# A minibinder for the folate-pathway pyrophosphokinase of Celerinatantimonas

An arginine flanked by two phenylalanines marked the binding site on the target, 2-amino-4-hydroxy-6-hydroxymethyldihydropteridine pyrophosphokinase from Celerinatantimonas. The binder was a 94-residue miniprotein. All structures and binding changes described here came from computational prediction, and none was measured.

Target sequence: MFYLCSLGSNITPEQHVPNAVEELIRHFSTPIRFSSFLYTEPCNIDSSKLFVNSLFEFTTEQSACEVKAFFNQLEETHGRDRSDPQRSIKDRALDLDIISYSQQRTHLDEAEVPDYLKGLYQELNDKNSLNGPFFRFTLAGKHLKLGDRATTVHSNASPC

Starting binder: MSDPRNLSEADREALAARLNEVVPPELGFVVRVVELDGEPDTASGPAPPPSYISYAVQIGADLVVRLYVPPDADRDAVDEALEAVEERVEEMLA

This is the structural model for those sequences.
Amino acid sequence: MFYLCSLGSNITPEQHVPNAVEELIRHFSTPIRFSSFLYTEPCNIDSSKLFVNSLFEFTTEQSACEVKAFFNQLEETHGRDRSDPQRSIKDRALDLDIISYSQQRTHLDEAEVPDYLKGLYQELNDKNSLNGPFFRFTLAGKHLKLGDRATTVHSNASPC
Amino acid sequence: MSDPRNLSEADREALAARLNEVVPPELGFVVRVVELDGEPDTASGPAPPPSYISYAVQIGADLVVRLYVPPDADRDAVDEALEAVEERVEEMLA
């Protein structure tokens, strides 16, 4: 099963995004293709916090229910000071979602991609170069830079 | 290779000064160095205006740089500044 998913963060993305990427790669044990990581404006006019957004795609034998359950578990480990009485109204440290899935990549439904993410989807299809501003980061221990271009990351990347 | 993460407030101010050399002050851009330990942001200088937007550049697991810009800043200028800051950090850590 081929999956197209979204990643988002607007609370300390510099901590949560790299950690989430490492955890996704470790869990699925398959090459994951990430789009650029783009700073996008929030819809909330009272916030100066930007979202960092990326799309990612991969193949797994896990069902959509299993993928969603893992995303929910991962969001919980990233998102919550459980002692905070106002946690229900806070922005999100990590947001993971399944956009579309199919037996073949060519059957993914582009109409399911939110408008503000369509540029990232075109980048994954090699149809467009995307302008920033980008969130650039390095995966710990892999010496691999991400953020400003579509990149495939392997679960067993070379230890050099 | 990574540098030690035990920067004092004075060392973070010195680092921010070096990074501010590569961003356009005429556009109102300013760089601050902050820690990631879950405490409130410890800015290495005066607080930027509340209307400013911040962008993060990761330096390491415990240390981040934030670029603060006016809310109407040109997006290409912002991305150029982010790239210049990252490049300067790599030079300083080399």

The binder's second strand lay against target Glu14, Tyr39 and Leu50, while its second helix ran past target Pro133, Arg136 and Lys145. Each trial mutated the baseline, meaning the best design so far, and was compared with it.

## The second helix and second strand

Trial 1 introduced p.Glu86Met at a helix position where the glutamate had rested against target Arg136. The mutation was predicted to strongly disfavor binding, and the baseline stood. No reliable binding arrangement emerged. Losing a negative charge near the target's basic residues may have mattered in this background, but there were no dependable contacts from which to judge.

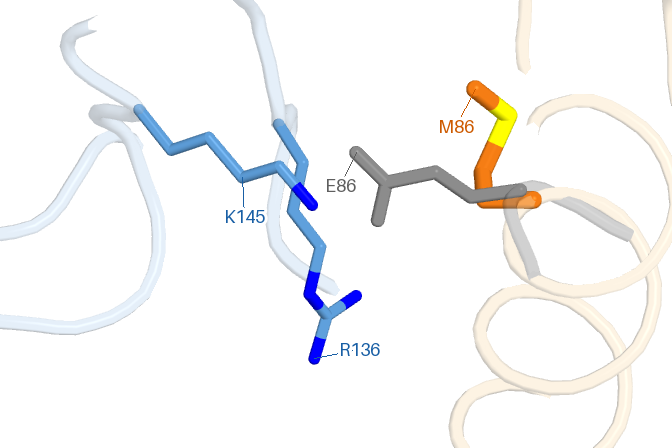
Binder p.Glu86Met, overlaid on the baseline pose near target Arg136 and Lys145, with the old side chain gray, the new one orange and target residues blue. Throughout, dashed lines are the polar contacts of just the one model drawn; the text counts only contacts that most of the models share.

Trial 2 made p.Ser54Glu in the second strand, where the serine had only grazed target Leu50. This was predicted to be beneficial, and the variant became the baseline. The glutamate made equally little contact, but binder Gln58 now met target Pro18 and Phe137, and binder Glu83 met Arg136. The benefit may have been indirect, through a small change in how the binder sat.

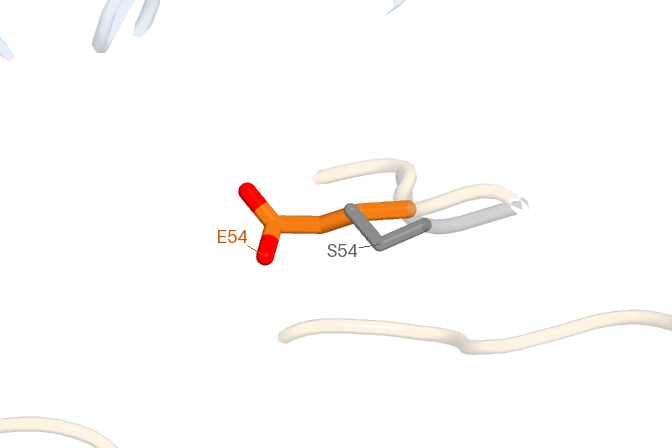
Binder p.Ser54Glu, with no target residue near enough to be drawn.

Trial 3 tested p.Glu86Pro, replacing a glutamate that by then both lay against target Arg136 and formed a salt bridge with Lys145. The variant was predicted to bind much more loosely and was discarded. Proline kept no stable contact. Elsewhere, new contacts with target Glu14 and Tyr39 appeared while others with Glu14, Pro18 and Tyr39 vanished. Lacking a backbone amide hydrogen, proline probably disturbed the helix as well as removing the side-chain interactions.

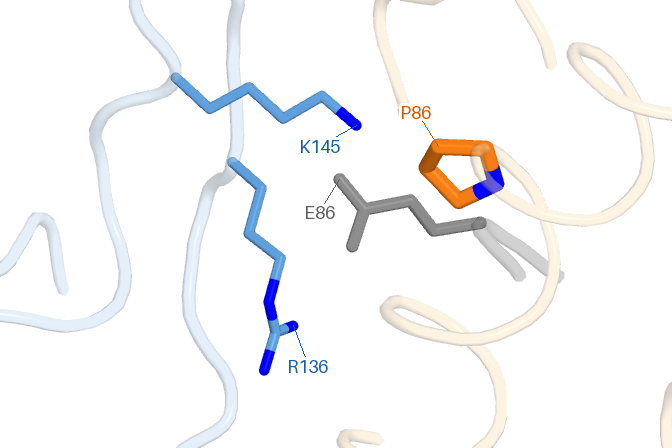
Binder p.Glu86Pro beside target Arg136 and Lys145.

Trial 4 applied p.Arg75Leu earlier in the same helix, where arginine had touched target Pro133 and hydrogen-bonded to the backbone of Tyr39. With leucine in place, the target was predicted to be engaged better, and the mutation was kept. The hydrogen bond disappeared, as did binder Leu36's packing against target Glu14, but the Pro133 contact survived. A compact nonpolar side chain plausibly suited the proline ring better than a long, charged one.

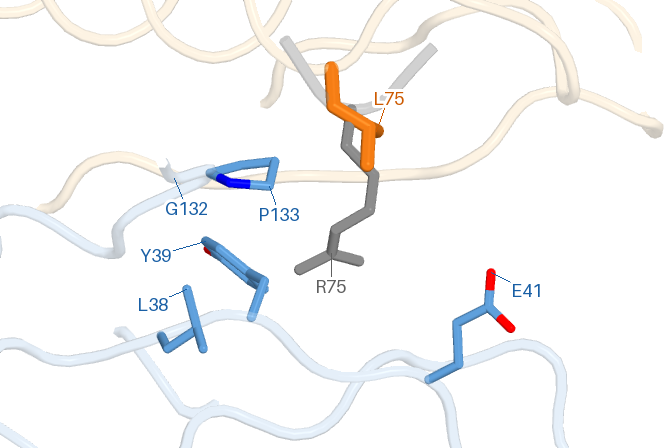
Binder p.Arg75Leu among target Tyr39, Glu41, Gly132 and Pro133.

Trial 5 introduced p.Tyr55Gln in the second strand, where the tyrosine had nestled against target Tyr39, Leu50 and Pro133. The mutation was predicted to strongly disfavor binding and was rejected. The variant could not be placed convincingly on the target. A flexible, polar glutamine was probably unable to cover this hydrophobic patch as the broad aromatic ring had.

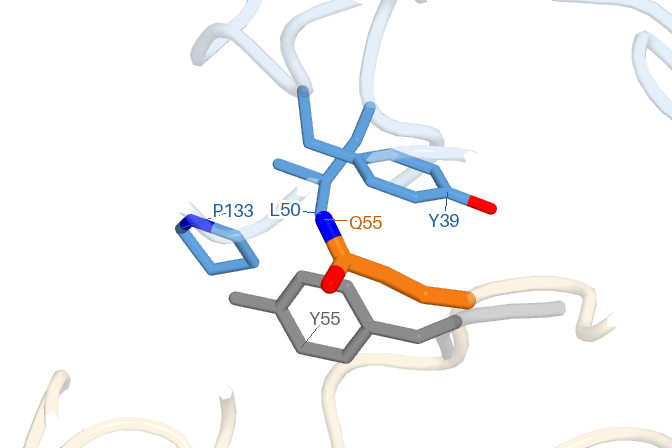
Binder p.Tyr55Gln, overlaid on the baseline pose near target Tyr39, Leu50 and Pro133.

Trial 6 combined p.Leu36Trp + p.Leu75Phe + p.Glu90Ala. Leu36, in a binder loop, had brushed target Glu14 and Gln15; Leu75 had lain on Pro133; and Glu90, in the helix, had paired with Lys145. The combination was expected to be highly detrimental, so the baseline remained. Tryptophan rested on Gln15 and phenylalanine on Pro133, while alanine held no lasting contact. Either the added bulk or the lost salt bridge could have been responsible.

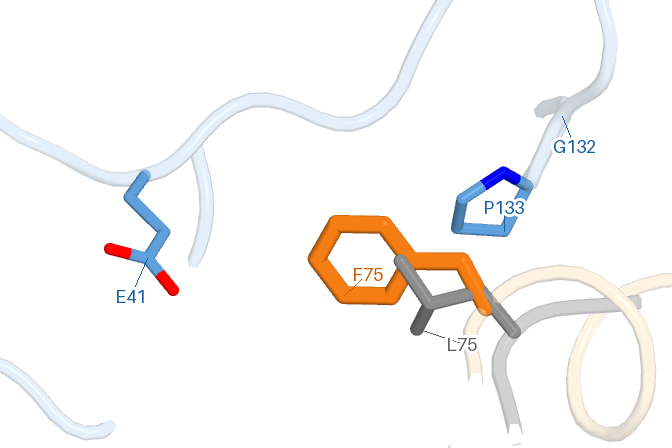
Binder p.Leu75Phe beside target Glu41, Gly132 and Pro133.

## Around target Glu14 and Arg136

Trial 7 made p.Gln58Asp in the second strand, where glutamine had contacted target Glu14, Pro18 and Phe135. The variant was predicted to bind far more loosely and was dropped. Aspartate touched Glu14, Phe135 and Phe137. A negative charge was probably poorly tolerated between an acidic residue and aromatic rings, where it would also be shielded from water.

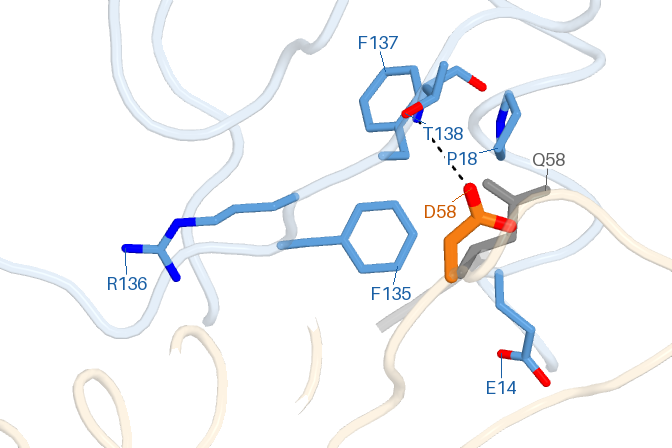
Binder p.Gln58Asp among target Glu14, Pro18, Phe135, Arg136, Phe137 and Thr138.

Trial 8 tested p.Glu86Leu, at the helix position still lying against target Arg136. With leucine there, predicted engagement was worse, and the baseline was retained. Leucine also touched Arg136, so the contacts did not explain the decline. It may have given up a favorable charge without adding useful packing in return.

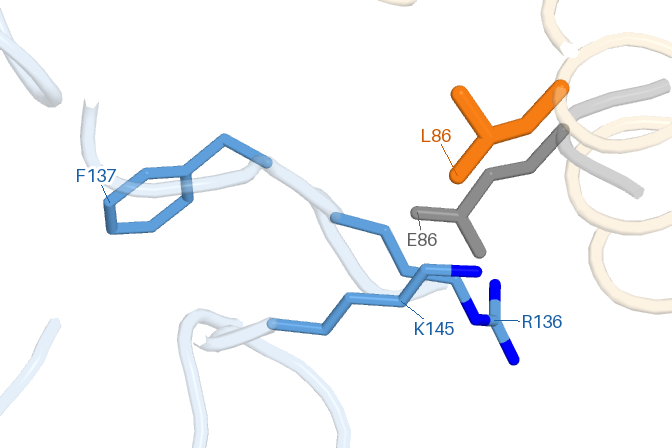
Binder p.Glu86Leu beside target Arg136, Phe137 and Lys145.

Trial 9 paired p.Ala56Glu + p.Glu86Arg. Ala56, in the second strand, had touched target Glu14 and hydrogen-bonded through its backbone to Tyr39, while Glu86 had lain against Arg136. Together the mutations were predicted to strongly disfavor binding, and neither was kept. The original contacts persisted, but Glu56 now sat near the acidic Glu14 and Arg86 near the basic Lys145. Binder Arg66 lost its salt bridge to Glu14 and Asp79 its contact with Gly132, although Leu82 reached Tyr39. Repulsion at either mutated site was a likely cause.

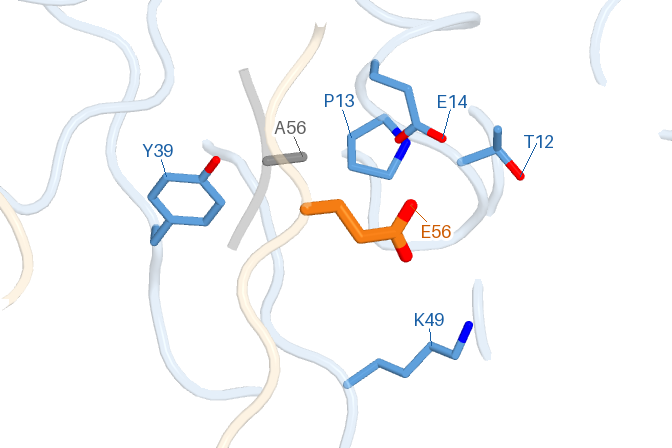
Binder p.Ala56Glu near target Pro13, Glu14, Tyr39 and Lys49.

## The binder loop facing target Gln15

Trial 10 combined p.Leu36Lys + p.Arg66His. Leu36 had only skimmed target Glu14 and Gln15, and Arg66, in the third strand, had formed a salt bridge with Glu14. The pair was predicted to be beneficial, giving a new baseline. Lysine lay along Gln15 and hydrogen-bonded to Asn19, while histidine made a hydrogen bond to Glu14. A long side chain with a polar tip seemed well matched to these target amides, though the trial could not apportion the gain.

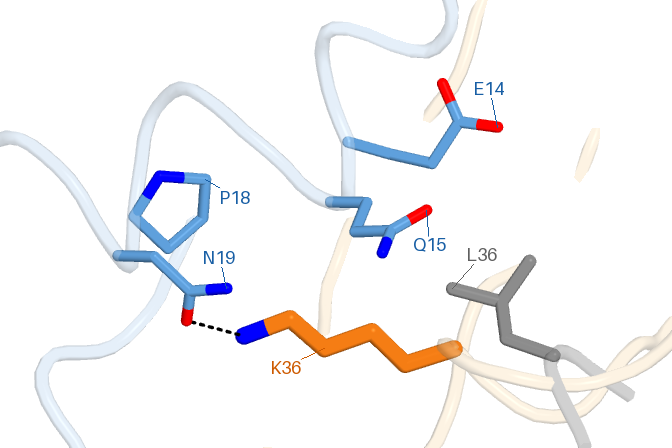
Binder p.Leu36Lys facing target Glu14, Gln15, Pro18 and Asn19.

Trial 11 made p.Lys36Ile, replacing the lysine that reached target Gln15 and Asn19. The variant was predicted to bind more loosely, so lysine stayed. Isoleucine still touched Gln15 but could not hydrogen-bond to Asn19, and binder Val57 lost contact with target Arg136. This suggested that lysine's reach and polarity had been useful.

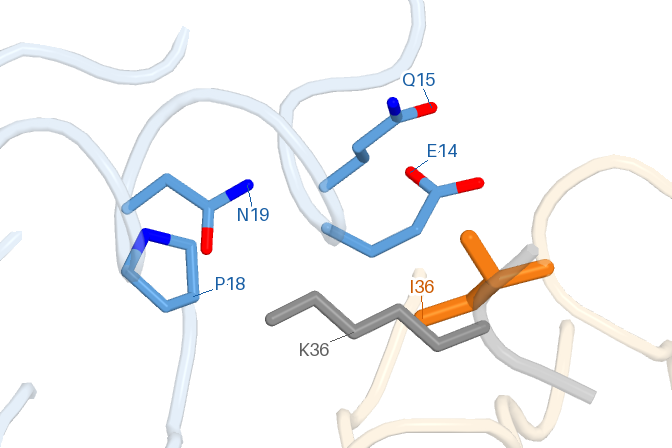
Binder p.Lys36Ile facing target Glu14, Gln15, Pro18 and Asn19.

Trial 12 tested p.Lys36Ile + p.Val57Ile, altering that same lysine and a second-strand valine that had rested on target Arg136. With both in place, the target was predicted to be engaged far worse, and the baseline held. Ile36 again touched Gln15 without the Asn19 bond, and Ile57 scarcely met Arg136. Binder Gln58 lost its contact with Phe135 and its hydrogen bond to the Thr138 backbone. Because the drop exceeded that of p.Lys36Ile alone, the larger residue at 57 probably added harm, perhaps by displacing the strand.

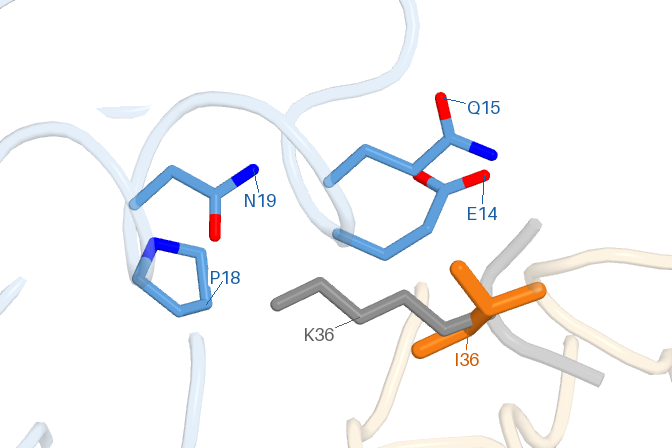
Binder p.Lys36Ile, one of the paired mutations, near target Glu14, Gln15, Pro18 and Asn19.

## Along the target strand from Arg136 to Thr138

Trial 13 combined p.Glu54Val + p.Ile59Glu + p.Glu90Asp. In the second strand, Glu54 had sat near the like-charged target Glu14 and Ile59 had grazed Thr138; in the helix, Glu90 had lain against Lys145 in a salt bridge. The set was predicted to strongly disfavor binding and was abandoned. No trustworthy complex emerged, leaving the cause unresolved. Removing an apparent repulsion at 54 was not enough to carry the combination.

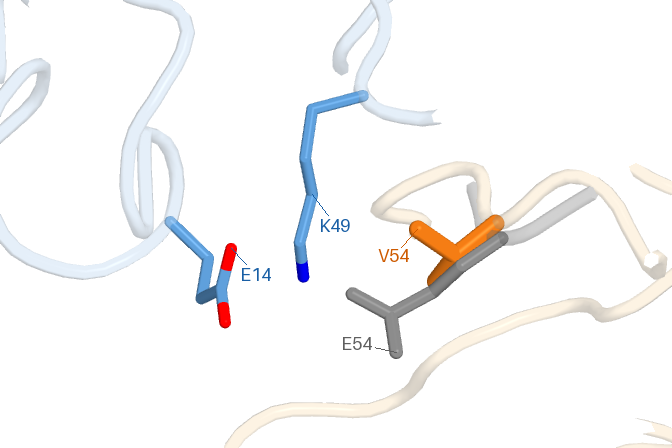
Binder p.Glu54Val, overlaid on the baseline pose near target Glu14 and Lys49.

Trial 14 brought together p.Ala56Ser + p.Gln58Ala + p.Glu86Met. Ala56 had touched target Glu14 and Phe135, with a backbone hydrogen bond to Tyr39. Gln58 had contacted Pro18, Phe135 and Phe137 and bonded to the backbones of Arg136 and Thr138, while Glu86 had lain against Arg136. The combination was predicted to be beneficial and became the baseline.

Ser56 kept the Glu14 and Tyr39 interactions. Ala58 touched Phe135 and paired backbone to backbone with both Arg136 and Thr138, and binder Gly60 added hydrogen bonds to Thr138. Met86 spread across Arg136, Phe137 and Lys145. These gains came despite losing the hydrogen bonds from binder Lys36 and His66 and the Val57 contact with Arg136. A smaller residue at 58 may have let the strands pair more fully, though no mutation could be credited individually. Since p.Glu86Met alone had fared badly in trial 1, its effect apparently depended on the surrounding sequence.

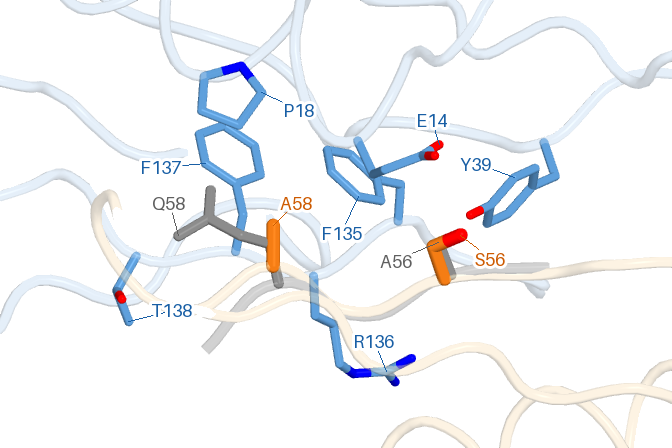
Binder p.Gln58Ala + p.Ala56Ser among target Glu14, Tyr39, Phe135, Arg136, Phe137 and Thr138.

Trial 15 made p.Leu82Gln in the second helix, where leucine had lightly touched target Tyr39, Pro133, Phe134 and Arg136. The variant was predicted to bind much more loosely and was rejected. The binder adopted a different pose, with glutamine just brushing target Lys68 and Asn72. Despite its light contacts, leucine may have supported the hydrophobic center of the interface or the binder's own fold.

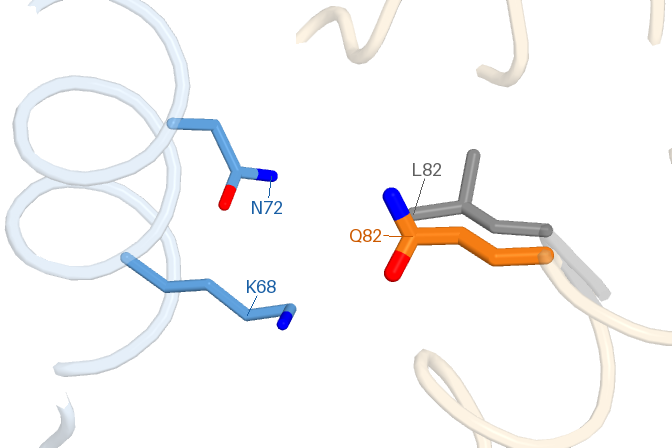
Binder p.Leu82Gln near target Lys68 and Asn72, with the earlier binder overlaid on the variant's pose.

## What the target asked of a binder

The best design was that of trial 14, carrying p.Leu36Lys + p.Ser54Glu + p.Ala56Ser + p.Gln58Ala + p.Arg66His + p.Arg75Leu + p.Glu86Met. It was predicted to bind far better than the starting design, with a confidently modelled interface.

Final binder: MSDPRNLSEADREALAARLNEVVPPELGFVVRVVEKDGEPDTASGPAPPPSYIEYSVAIGADLVVHLYVPPDADLDAVDEALEAVMERVEEMLA

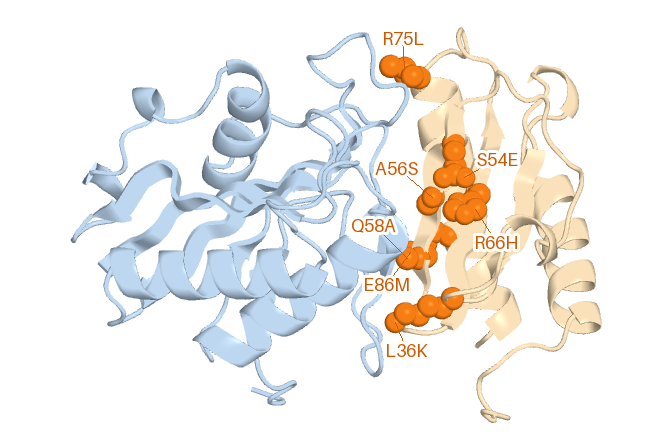
The whole final complex, with the target pale blue, the binder pale orange and side chains that differ from the start shown as orange spheres.

The predictions favored a hydrophobic center around target Tyr39, Leu50 and Pro133, supplied by the binder's aromatic Tyr55 and aliphatic Leu75 and Leu82. Beside it, they favored a binder strand with small, uncharged residues at 56 and 58 and valine at 57, its backbone bonding to target Tyr39, Arg136 and Thr138. Binder Asp79, never mutated, kept its salt bridge to target Arg136.

At the binder's rim, lysine was preferred to isoleucine at 36, and glutamate to serine at 54, although neither gain was tied to a lasting contact. Position 86 was suited by glutamate in earlier designs, and by methionine only in one that also had the remodelled strand. The predictions argued against proline at 86 and glutamine at 55 or 82, against an acidic residue at 58, and, less directly, against like charges facing target Glu14 from position 56 or Lys145 from position 86.